The target is an outer membrane protein beta-barrel domain protein from Sporomusa.

Target sequence: MKKVILTTMLASLTLAGTAFASVPGIDTAAGQGEIGYSHYNLKSSVDVLGDMGKLKNNNFQAAYGLSDKLAITGDYLNSESQTFYSPAYGYFNDMNLNSTEIGLQYKLNKNVAVSVGNVKSELKASNDSVSTSEIFAGVAYKGAIADKVDSYASYIRSENVQDWKAGLTYGLASNITLDAGYRSFENDDLGIKAKGMGFGANYKF

Starting nanobody, numbered sequentially along its chain: EVQLVESGGGLVQTGDSLRLSCAASGSKRIIILWAWFRQAPGKQRELVARVNLAGSTYYADFAKVRFTISRDTAKQTVYLQMSSLRPEDTAVYYCAVVYRRETYWGQGTQVTVSS

In silico complex, binder last:
């Protein structure tokens, strides 16, 4: 099973298709997969604790088409660990923030999809962690603005999480796109805000 | 809304120990940080100690050796164990929590250390 999945992913690198956006799933056909990586520099804060400055984040995205209109999607956002000084509360060692979004996405048309899923936010320090898990609803948009250039936007919302992004993609090859955009993640339970620019690439297979 | 109830203050002699307690109610979500502050007469409020949601602690220099912060998340309660008390520890001690983007404060409990 693992060998078959890996072989299918490798074989899909030669798939002749249109470029796709940083919003996995909206262009994903039945049986087609997408993966993406983005690097974000996010201006991060925890409200009353203070401004943490810009943190490097690794973002991993995936989608798999279940039918012509339905896809499973995933998004994992993970910050670098940082020692942080709060003027009010002193030092915080090895803080790490991450978020995992897993959803079921339904295409309304070729430009717009809606989704439902679960968002998990986690704050880690050393050997301990605290996490929240909430049901979200979301909407995503993708549209062509020029040859090989698409614009995109997406928004998910749960009780305490708001996560939106917007940007542009460039079709480098039939199955490879480059991505540059802005992302804003907030978790009201944890008091987290993280916002900034990123760039990345996506592969369709 | 979070409400904080502090207890355990009082008049003690130099060298005694005290344990302060602070219980939170109305917090149905995560408290991301618990802290103790103090304010001596004529001085500004200063941090004594705090513990974050992951259990990591931080102490002001004057508290590092003599004071211990701990919490019981099941009871939504934070403690400050104070040992080897000195007259300069005389202050009103305040519990604080960070919850849903705001800081909530207790009413304060007086600690008086006589010689």

Every structure and outcome here is a computed prediction, and none has been measured in a laboratory.

In the first step, is Leu53 to Met, in the binder's CDR2, a gain, a loss or neutral for binding?

Prediction: Neutral. Leu53 rests against the target's Val130, and the longer methionine keeps that contact while also reaching Leu123. Extra hydrophobic reach seems to earn nothing here, and the starting design remains the running best.

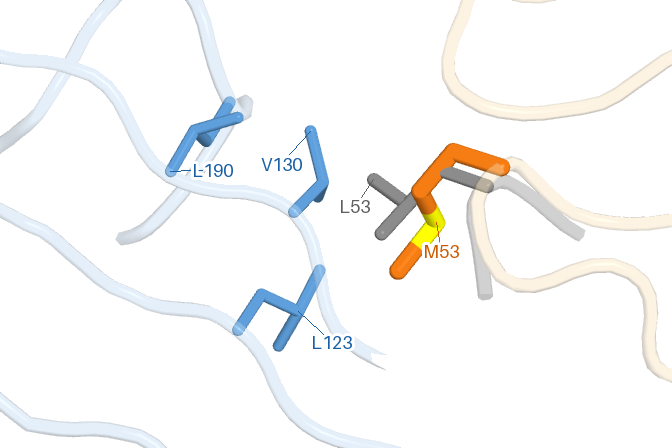
Leu53 to Met near the target's Leu123, Val130 and Leu190, with the old side chain gray, the new one orange and target residues blue. Only one of the repeated predictions is pictured each time, with dashes for its possible hydrogen bonds; a bond that most other predictions lack is treated as absent in the text.

Is Tyr58 to Gln, in CDR2, expected to increase affinity for the target?

Prediction: No; a large decrease is expected. The tyrosine ring lies against the target's Gly90 and Tyr91, whereas glutamine finds no lasting partner. The binder shifts, and its Leu33 and Ala35 lose their contacts with the target's Phe92 and Tyr89, respectively. The broad ring probably helps seat the whole binder, so it stays.

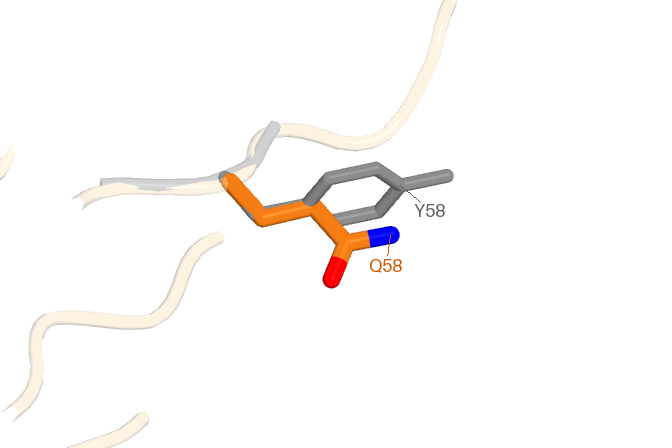
Tyr58 to Gln, with the old binder laid onto the new pose and no target residue close enough to draw.

Is Arg101 to Asn, in CDR3, harmful or helpful?

Prediction: Harmful, apparently. Arginine forms salt bridges with the target's Asp47, Glu186 and Asp188 and a hydrogen bond to the backbone of Ile192. The short, neutral asparagine still touches Asp47 and Gly191 and hydrogen-bonds to Asp47, but the salt bridges are gone. This acidic patch seems to favor a long, positive side chain despite the target's nearby Lys193, and Arg101 is retained.

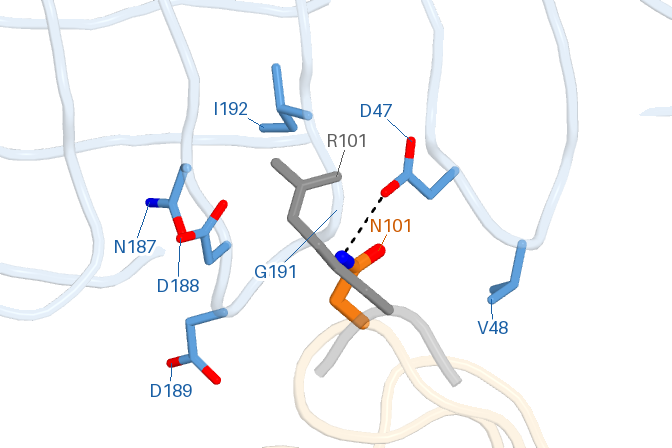
Leading from position 101, the side chains of Arg101 to Asn are shown among the target's Asp47, Asn187, Asp188, Asp189, Gly191 and Ile192.

Does Leu53 to Ala make the binder a weaker or stronger partner for the target?

Prediction: Stronger, it appears. Alanine still touches the target's Val130, and the binder's Leu33 gains a contact with the target's Leu49. Since methionine brings no benefit at this position, a plausible reading is that a small side chain lets CDR2 settle more comfortably. The Ala53 variant becomes the running best.

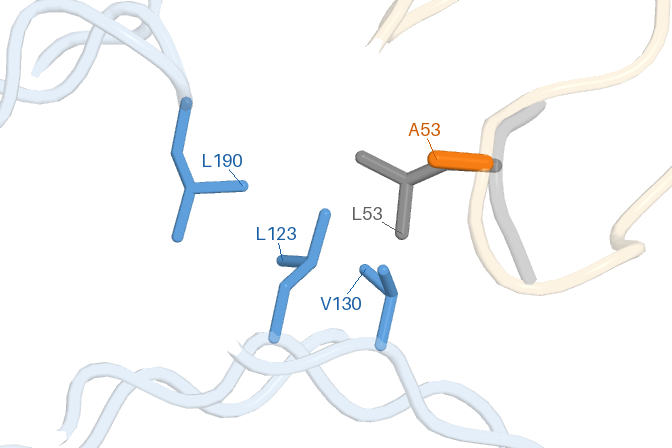
Leu53 to Ala beside the target's Leu123, Val130 and Leu190.

Does a variant combining Ile32 to Leu in CDR1 with Glu102 to Tyr and Thr103 to Glu in CDR3 lose affinity?

Prediction: Yes, affinity is lost. Ile32 sits against the target's Leu190, while leucine only grazes that residue, Val46, Leu49 and Leu123. Position 102 just brushes the target's Val48 either way, and Glu103 turns threonine's faint contacts into packing with Val48 and a hydrogen bond to Tyr89. Looser packing at position 32 may be the cost, but the substitutions cannot be judged separately, and the set is dropped.

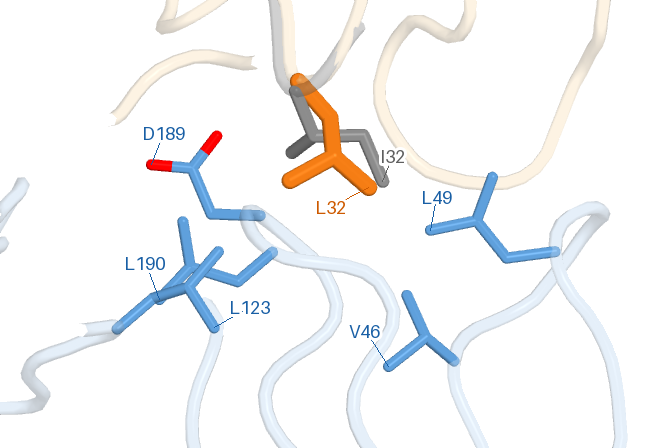
Ile32 to Leu among the target's Val46, Leu49, Leu123, Asp189 and Leu190.

True or false: with Val98 to Ile in CDR3, the variant and the running best bind about equally?

Prediction: True, about equally. Valine touches the target's Val48 and Tyr89, and isoleucine adds Leu49, while the binder's Leu33 loses its own contact with Leu49. One hydrophobic contact seems simply to replace another, so Val98 stays.

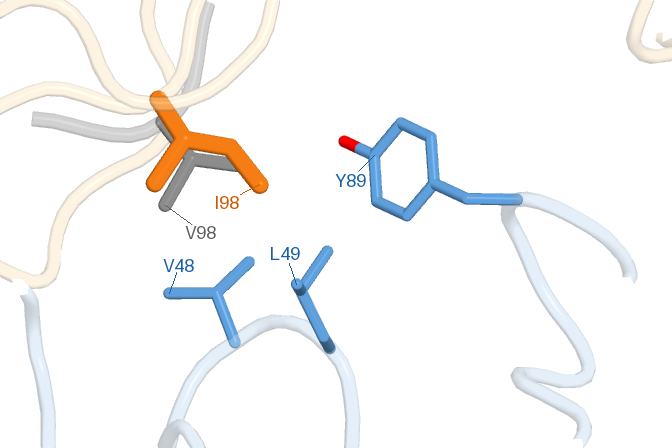
Val98 to Ile against the target's Val48, Leu49 and Tyr89.

Taken together, are Arg29 to Thr and Ala35 to Tyr in CDR1 and Val98 to Arg in CDR3 a gain, a loss or neutral?

Prediction: A large loss. The variant cannot be placed reliably on the target, so only the old contacts offer clues. Arg29 forms salt bridges with the target's Glu134, Glu159 and Asp189, while Ala35 and Val98 both adjoin its Tyr89. Removing the charge or crowding that ring with bulky side chains could each be responsible, and none of the substitutions is kept.

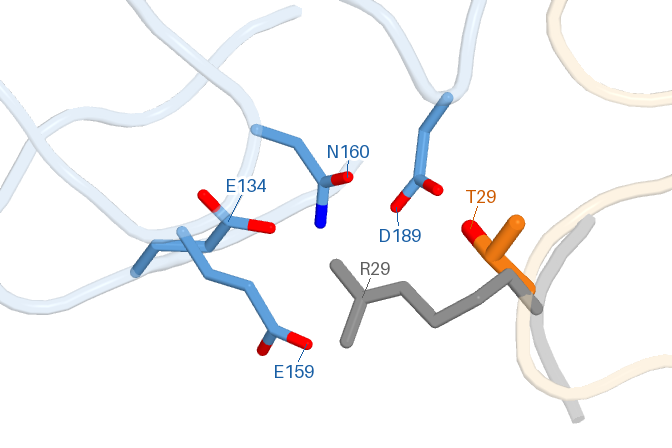
Arg29 to Thr near the target's Glu134, Glu159, Asn160 and Asp189, with the variant laid onto the earlier design's pose.

Is Thr103 to Leu expected to increase affinity?

Prediction: No; a large decrease is expected. Threonine makes only light contact with the target's Val48 and Tyr89, yet with leucine no dependable binding arrangement emerges. Such faint contacts do not explain so large an effect, although this spot may prefer a polar side chain. The running best is unchanged.

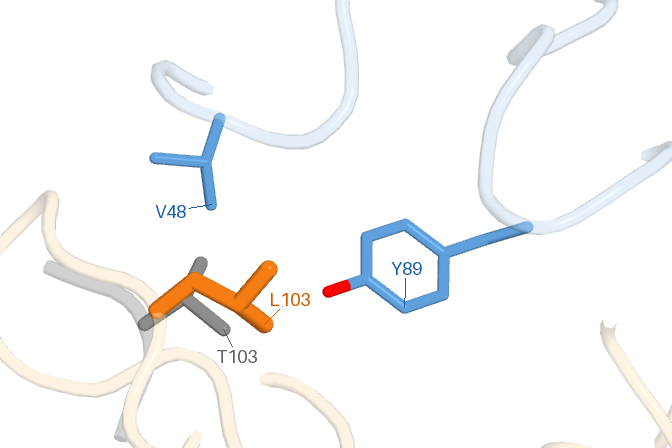
Thr103 to Leu near the target's Val48 and Tyr89, with the variant laid onto the earlier design's pose.

Is Asn52 to Phe, in CDR2, harmful or helpful?

Prediction: Helpful, apparently. Asparagine touches only the target's Phe92, whereas phenylalanine also reaches Leu123, Ala125 and Asp128. The binder's Ala53 moves from the target's Val130 to Asp128 and Ser129, and the backbone of its Ala54 gains a hydrogen bond to Asp128. The ring probably fills a largely hydrophobic space that asparagine leaves open, and this variant becomes the running best.

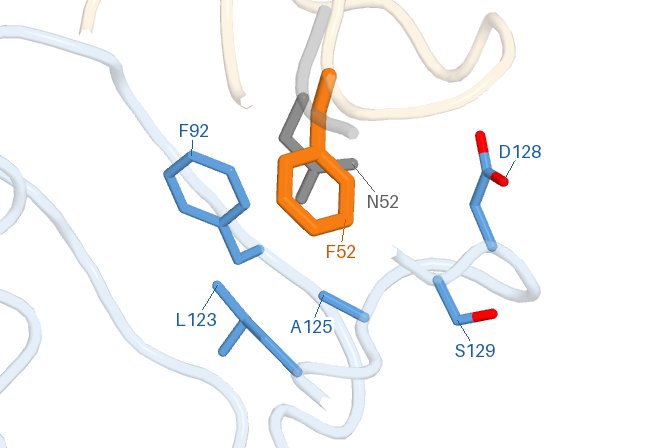
Asn52 to Phe among the target's Phe92, Leu123, Ala125, Asp128 and Ser129.

Does Arg50 to Met, in CDR2, make a weaker or stronger partner?

Prediction: Much weaker, it appears. Arginine lies against the target's Tyr89 and Phe92 and hydrogen-bonds to the backbone of Tyr89 and Tyr91. Methionine keeps only the Phe92 contact, and the binder's Tyr58 loses touch with the target's Tyr91. Even among aromatic neighbors, this position seems to need arginine's hydrogen-bond donors, so Arg50 remains.

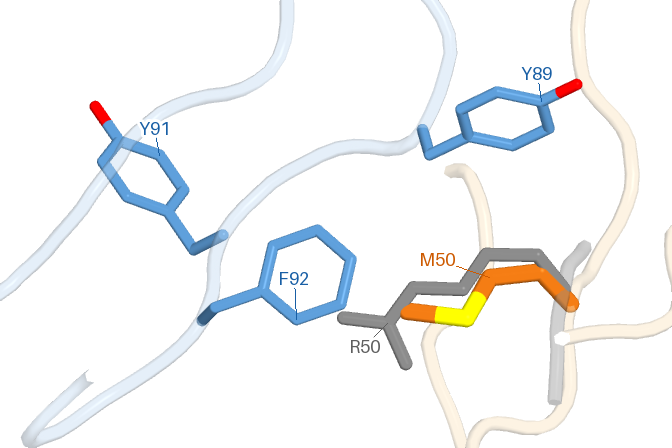
Arg50 to Met beside the target's Tyr89, Tyr91 and Phe92.

Does the binder lose affinity with Ala54 to Val, in CDR2?

Prediction: No, affinity is about preserved. Position 54 bonds to the target's Asp128 through its backbone, which valine does just as alanine does. The side chain appears to matter little, and Ala54 stays.

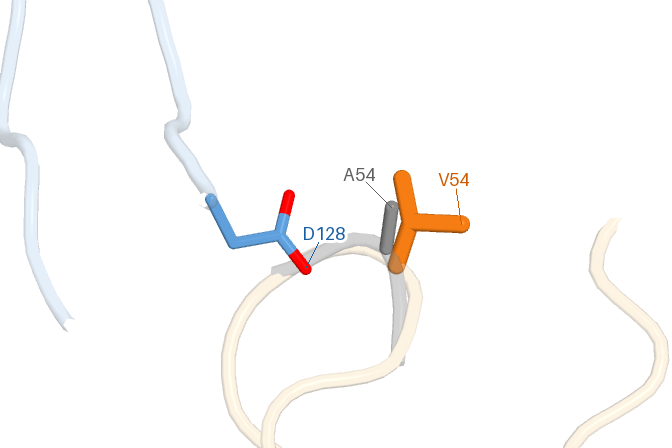
Ala54 to Val next to the target's Asp128.

True or false: a variant carrying Ile32 to Ser, Phe52 to Glu and Tyr58 to Leu binds about as well as the running best?

Prediction: False; it binds far worse. No trustworthy placement is found for the variant. In the running best, Ile32 meets the target's Val130 and Leu190, Phe52 sits among Phe92, Leu123, Ala125 and Asp128, and Tyr58 covers Gly90 and Tyr91. Lost hydrophobic surface and a negative charge near Asp128 are plausible causes, but the blame cannot be divided, and the set is discarded.

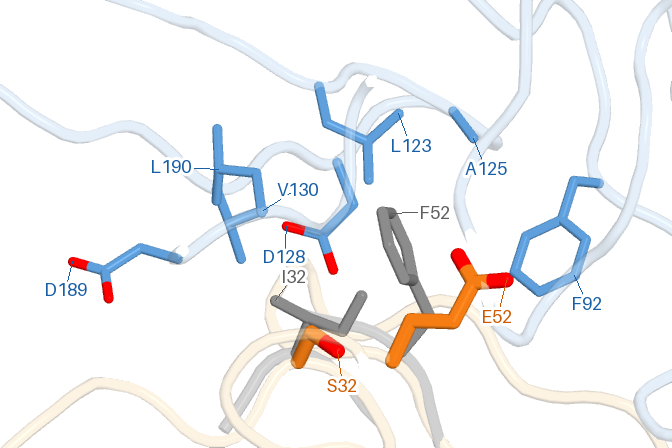
Phe52 to Glu and Ile32 to Ser near the target's Phe92, Leu123, Ala125, Asp128, Val130 and Leu190, with the variant laid onto the earlier design's pose.

Is Arg100 to Lys, in CDR3, a gain, a loss or neutral?

Prediction: Neutral. Lysine keeps the hydrogen bond to the target's Asn160 but gives up the salt bridge with Asp189. That bridge seems dispensable, at least while the positive charge remains. Arg100 stays in the running best.

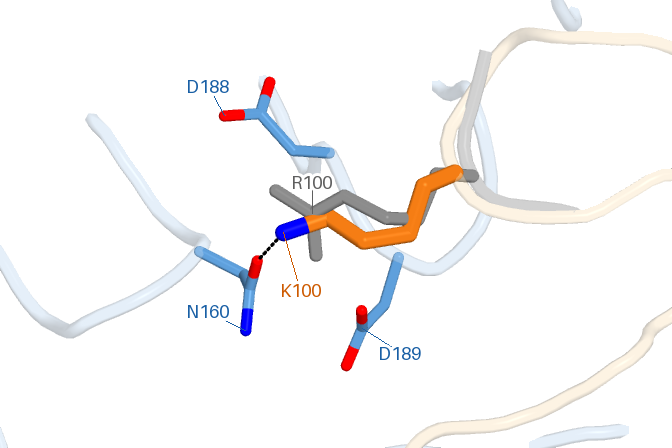
Arg100 to Lys near the target's Asn160, Asp188 and Asp189.

Are Gly55 to Ser and Ser56 to Glu in CDR2, together with Thr103 to Glu, expected to increase affinity?

Prediction: Yes, an increase is expected. Ser55 keeps glycine's backbone hydrogen bond to the target's Asp128 and adds one from its hydroxyl. Position 56 leaves Asp128 to lie against Ala125 and Ser126, and the binder's Phe52 trades Asp128 for Lys124 and Val130. Thr103 by now hydrogen-bonds to the target's Tyr89, and glutamate keeps that bond while adding contact with Val48.

No single substitution can take the credit, especially as Glu103 also appears in an earlier combination predicted to bind worse. All three are carried into the new running best.

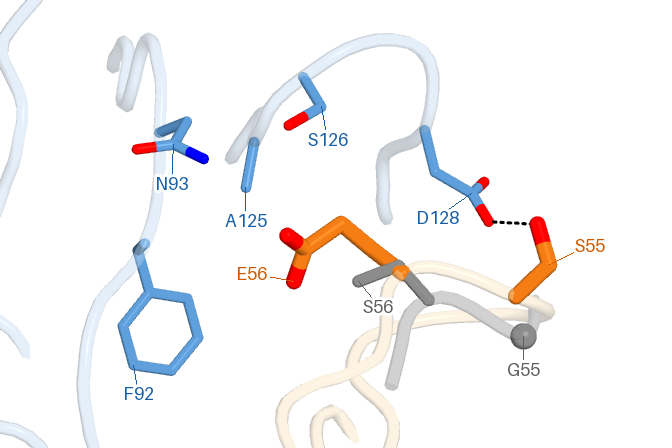
Ser56 to Glu and Gly55 to Ser near the target's Phe92, Asn93, Ala125, Ser126 and Asp128.

Is the combination of Arg29 to His, Ala54 to Lys and Glu56 to His harmful or helpful?

Prediction: Neither, apparently. His29 replaces salt bridges to the target's Glu159 and Asp189 with a hydrogen bond to Asp189, and Lys54 keeps the backbone bond to Asp128. His56 touches the target's Phe92, Asn93 and Ala125 and forms hydrogen bonds with Asn93 and Asp128. Gains and losses may cancel, or each may be minor, and the running best stands.

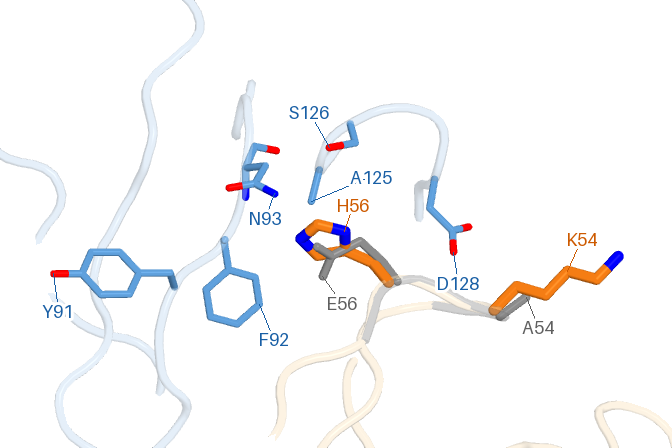
Glu56 to His and Ala54 to Lys near the target's Tyr91, Phe92, Asn93, Ala125, Ser126 and Asp128.

Does Ala54 to Ser make a weaker or stronger partner?

Prediction: Apparently neither. Serine keeps the backbone bond to the target's Asp128 and adds a side-chain hydrogen bond to it. The extra bond may only replace one the hydroxyl would otherwise make with water, and it is not carried forward.

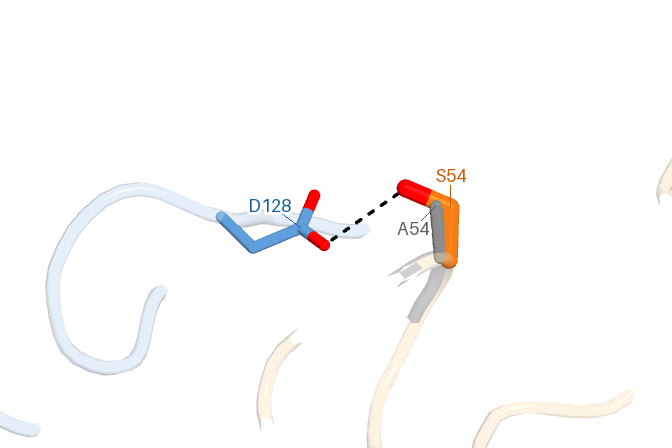
Ala54 to Ser next to the target's Asp128.

Does the binder lose affinity with Ala54 to Asn?

Prediction: No, affinity is about preserved. Asparagine holds the target's Asp128 through the backbone, as every residue tried here does. This again suggests that the main chain does the work at position 54, and alanine stays.

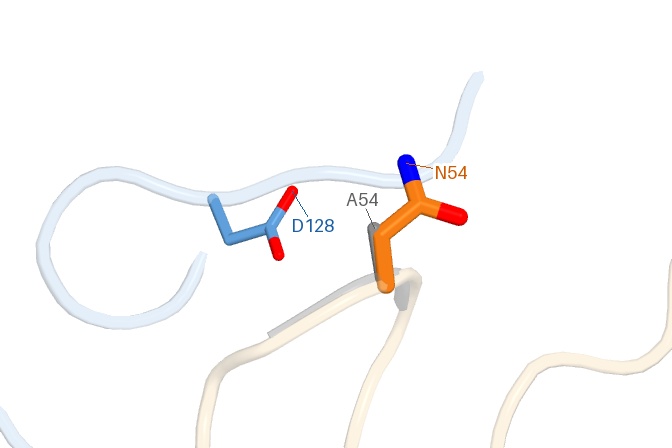
Ala54 to Asn next to the target's Asp128.

Which design is the best overall?

It is the one carrying Asn52 to Phe, Leu53 to Ala, Gly55 to Ser, Ser56 to Glu and Thr103 to Glu. It is predicted to bind far better than the starting nanobody, with a confidently modelled interface.

Final sequence: EVQLVESGGGLVQTGDSLRLSCAASGSKRIIILWAWFRQAPGKQRELVARVFAASETYYADFAKVRFTISRDTAKQTVYLQMSSLRPEDTAVYYCAVVYRREEYWGQGTQVTVSS

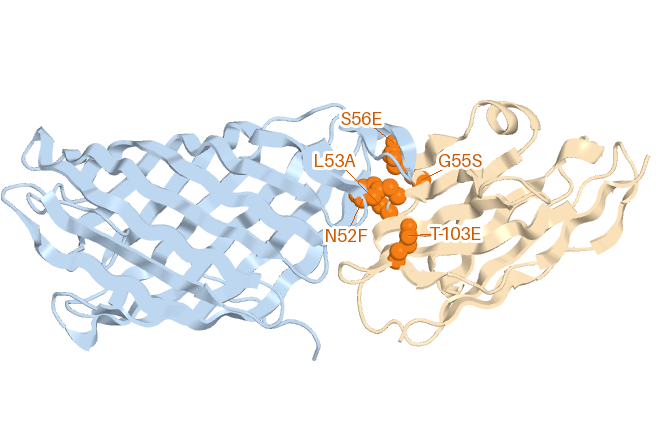
The final complex, with the target pale blue, the binder pale orange and the side chains that differ from the start as orange spheres.

What does this target want from a binder?

The predictions favor a close fit around the target's stretch from Tyr89 to Phe92. The binder's Arg50 supplies hydrogen bonds to its backbone and Tyr58 lays a ring against it, while Leu33, Ala35, Val98 and the framework residues Phe37 and Leu47 surround the target's Tyr89. Beside this, they favor an aromatic ring at binder position 52, reaching from the target's Phe92 to Leu123 and Ala125, and a small side chain at 53. Position 54 accepts varied side chains, while Ser55, Glu56 and Glu103 are supported only as a group.

The target's acidic patch around Asp47 and Asp188 favors the binder's long, positive Arg101. Position 100 takes arginine or lysine, and Arg29 appears replaceable by histidine, at least alongside other changes.

The predictions argue against methionine at binder position 50, glutamine at 58, asparagine at 101 and leucine at 103. Less conclusively, they warn against combinations that disturb Ile32 or crowd the target's Tyr89. Added contacts alone often leave predicted binding unchanged, so the design they favor fills the hydrophobic space beside position 52 while preserving Arg50, Tyr58 and Arg101.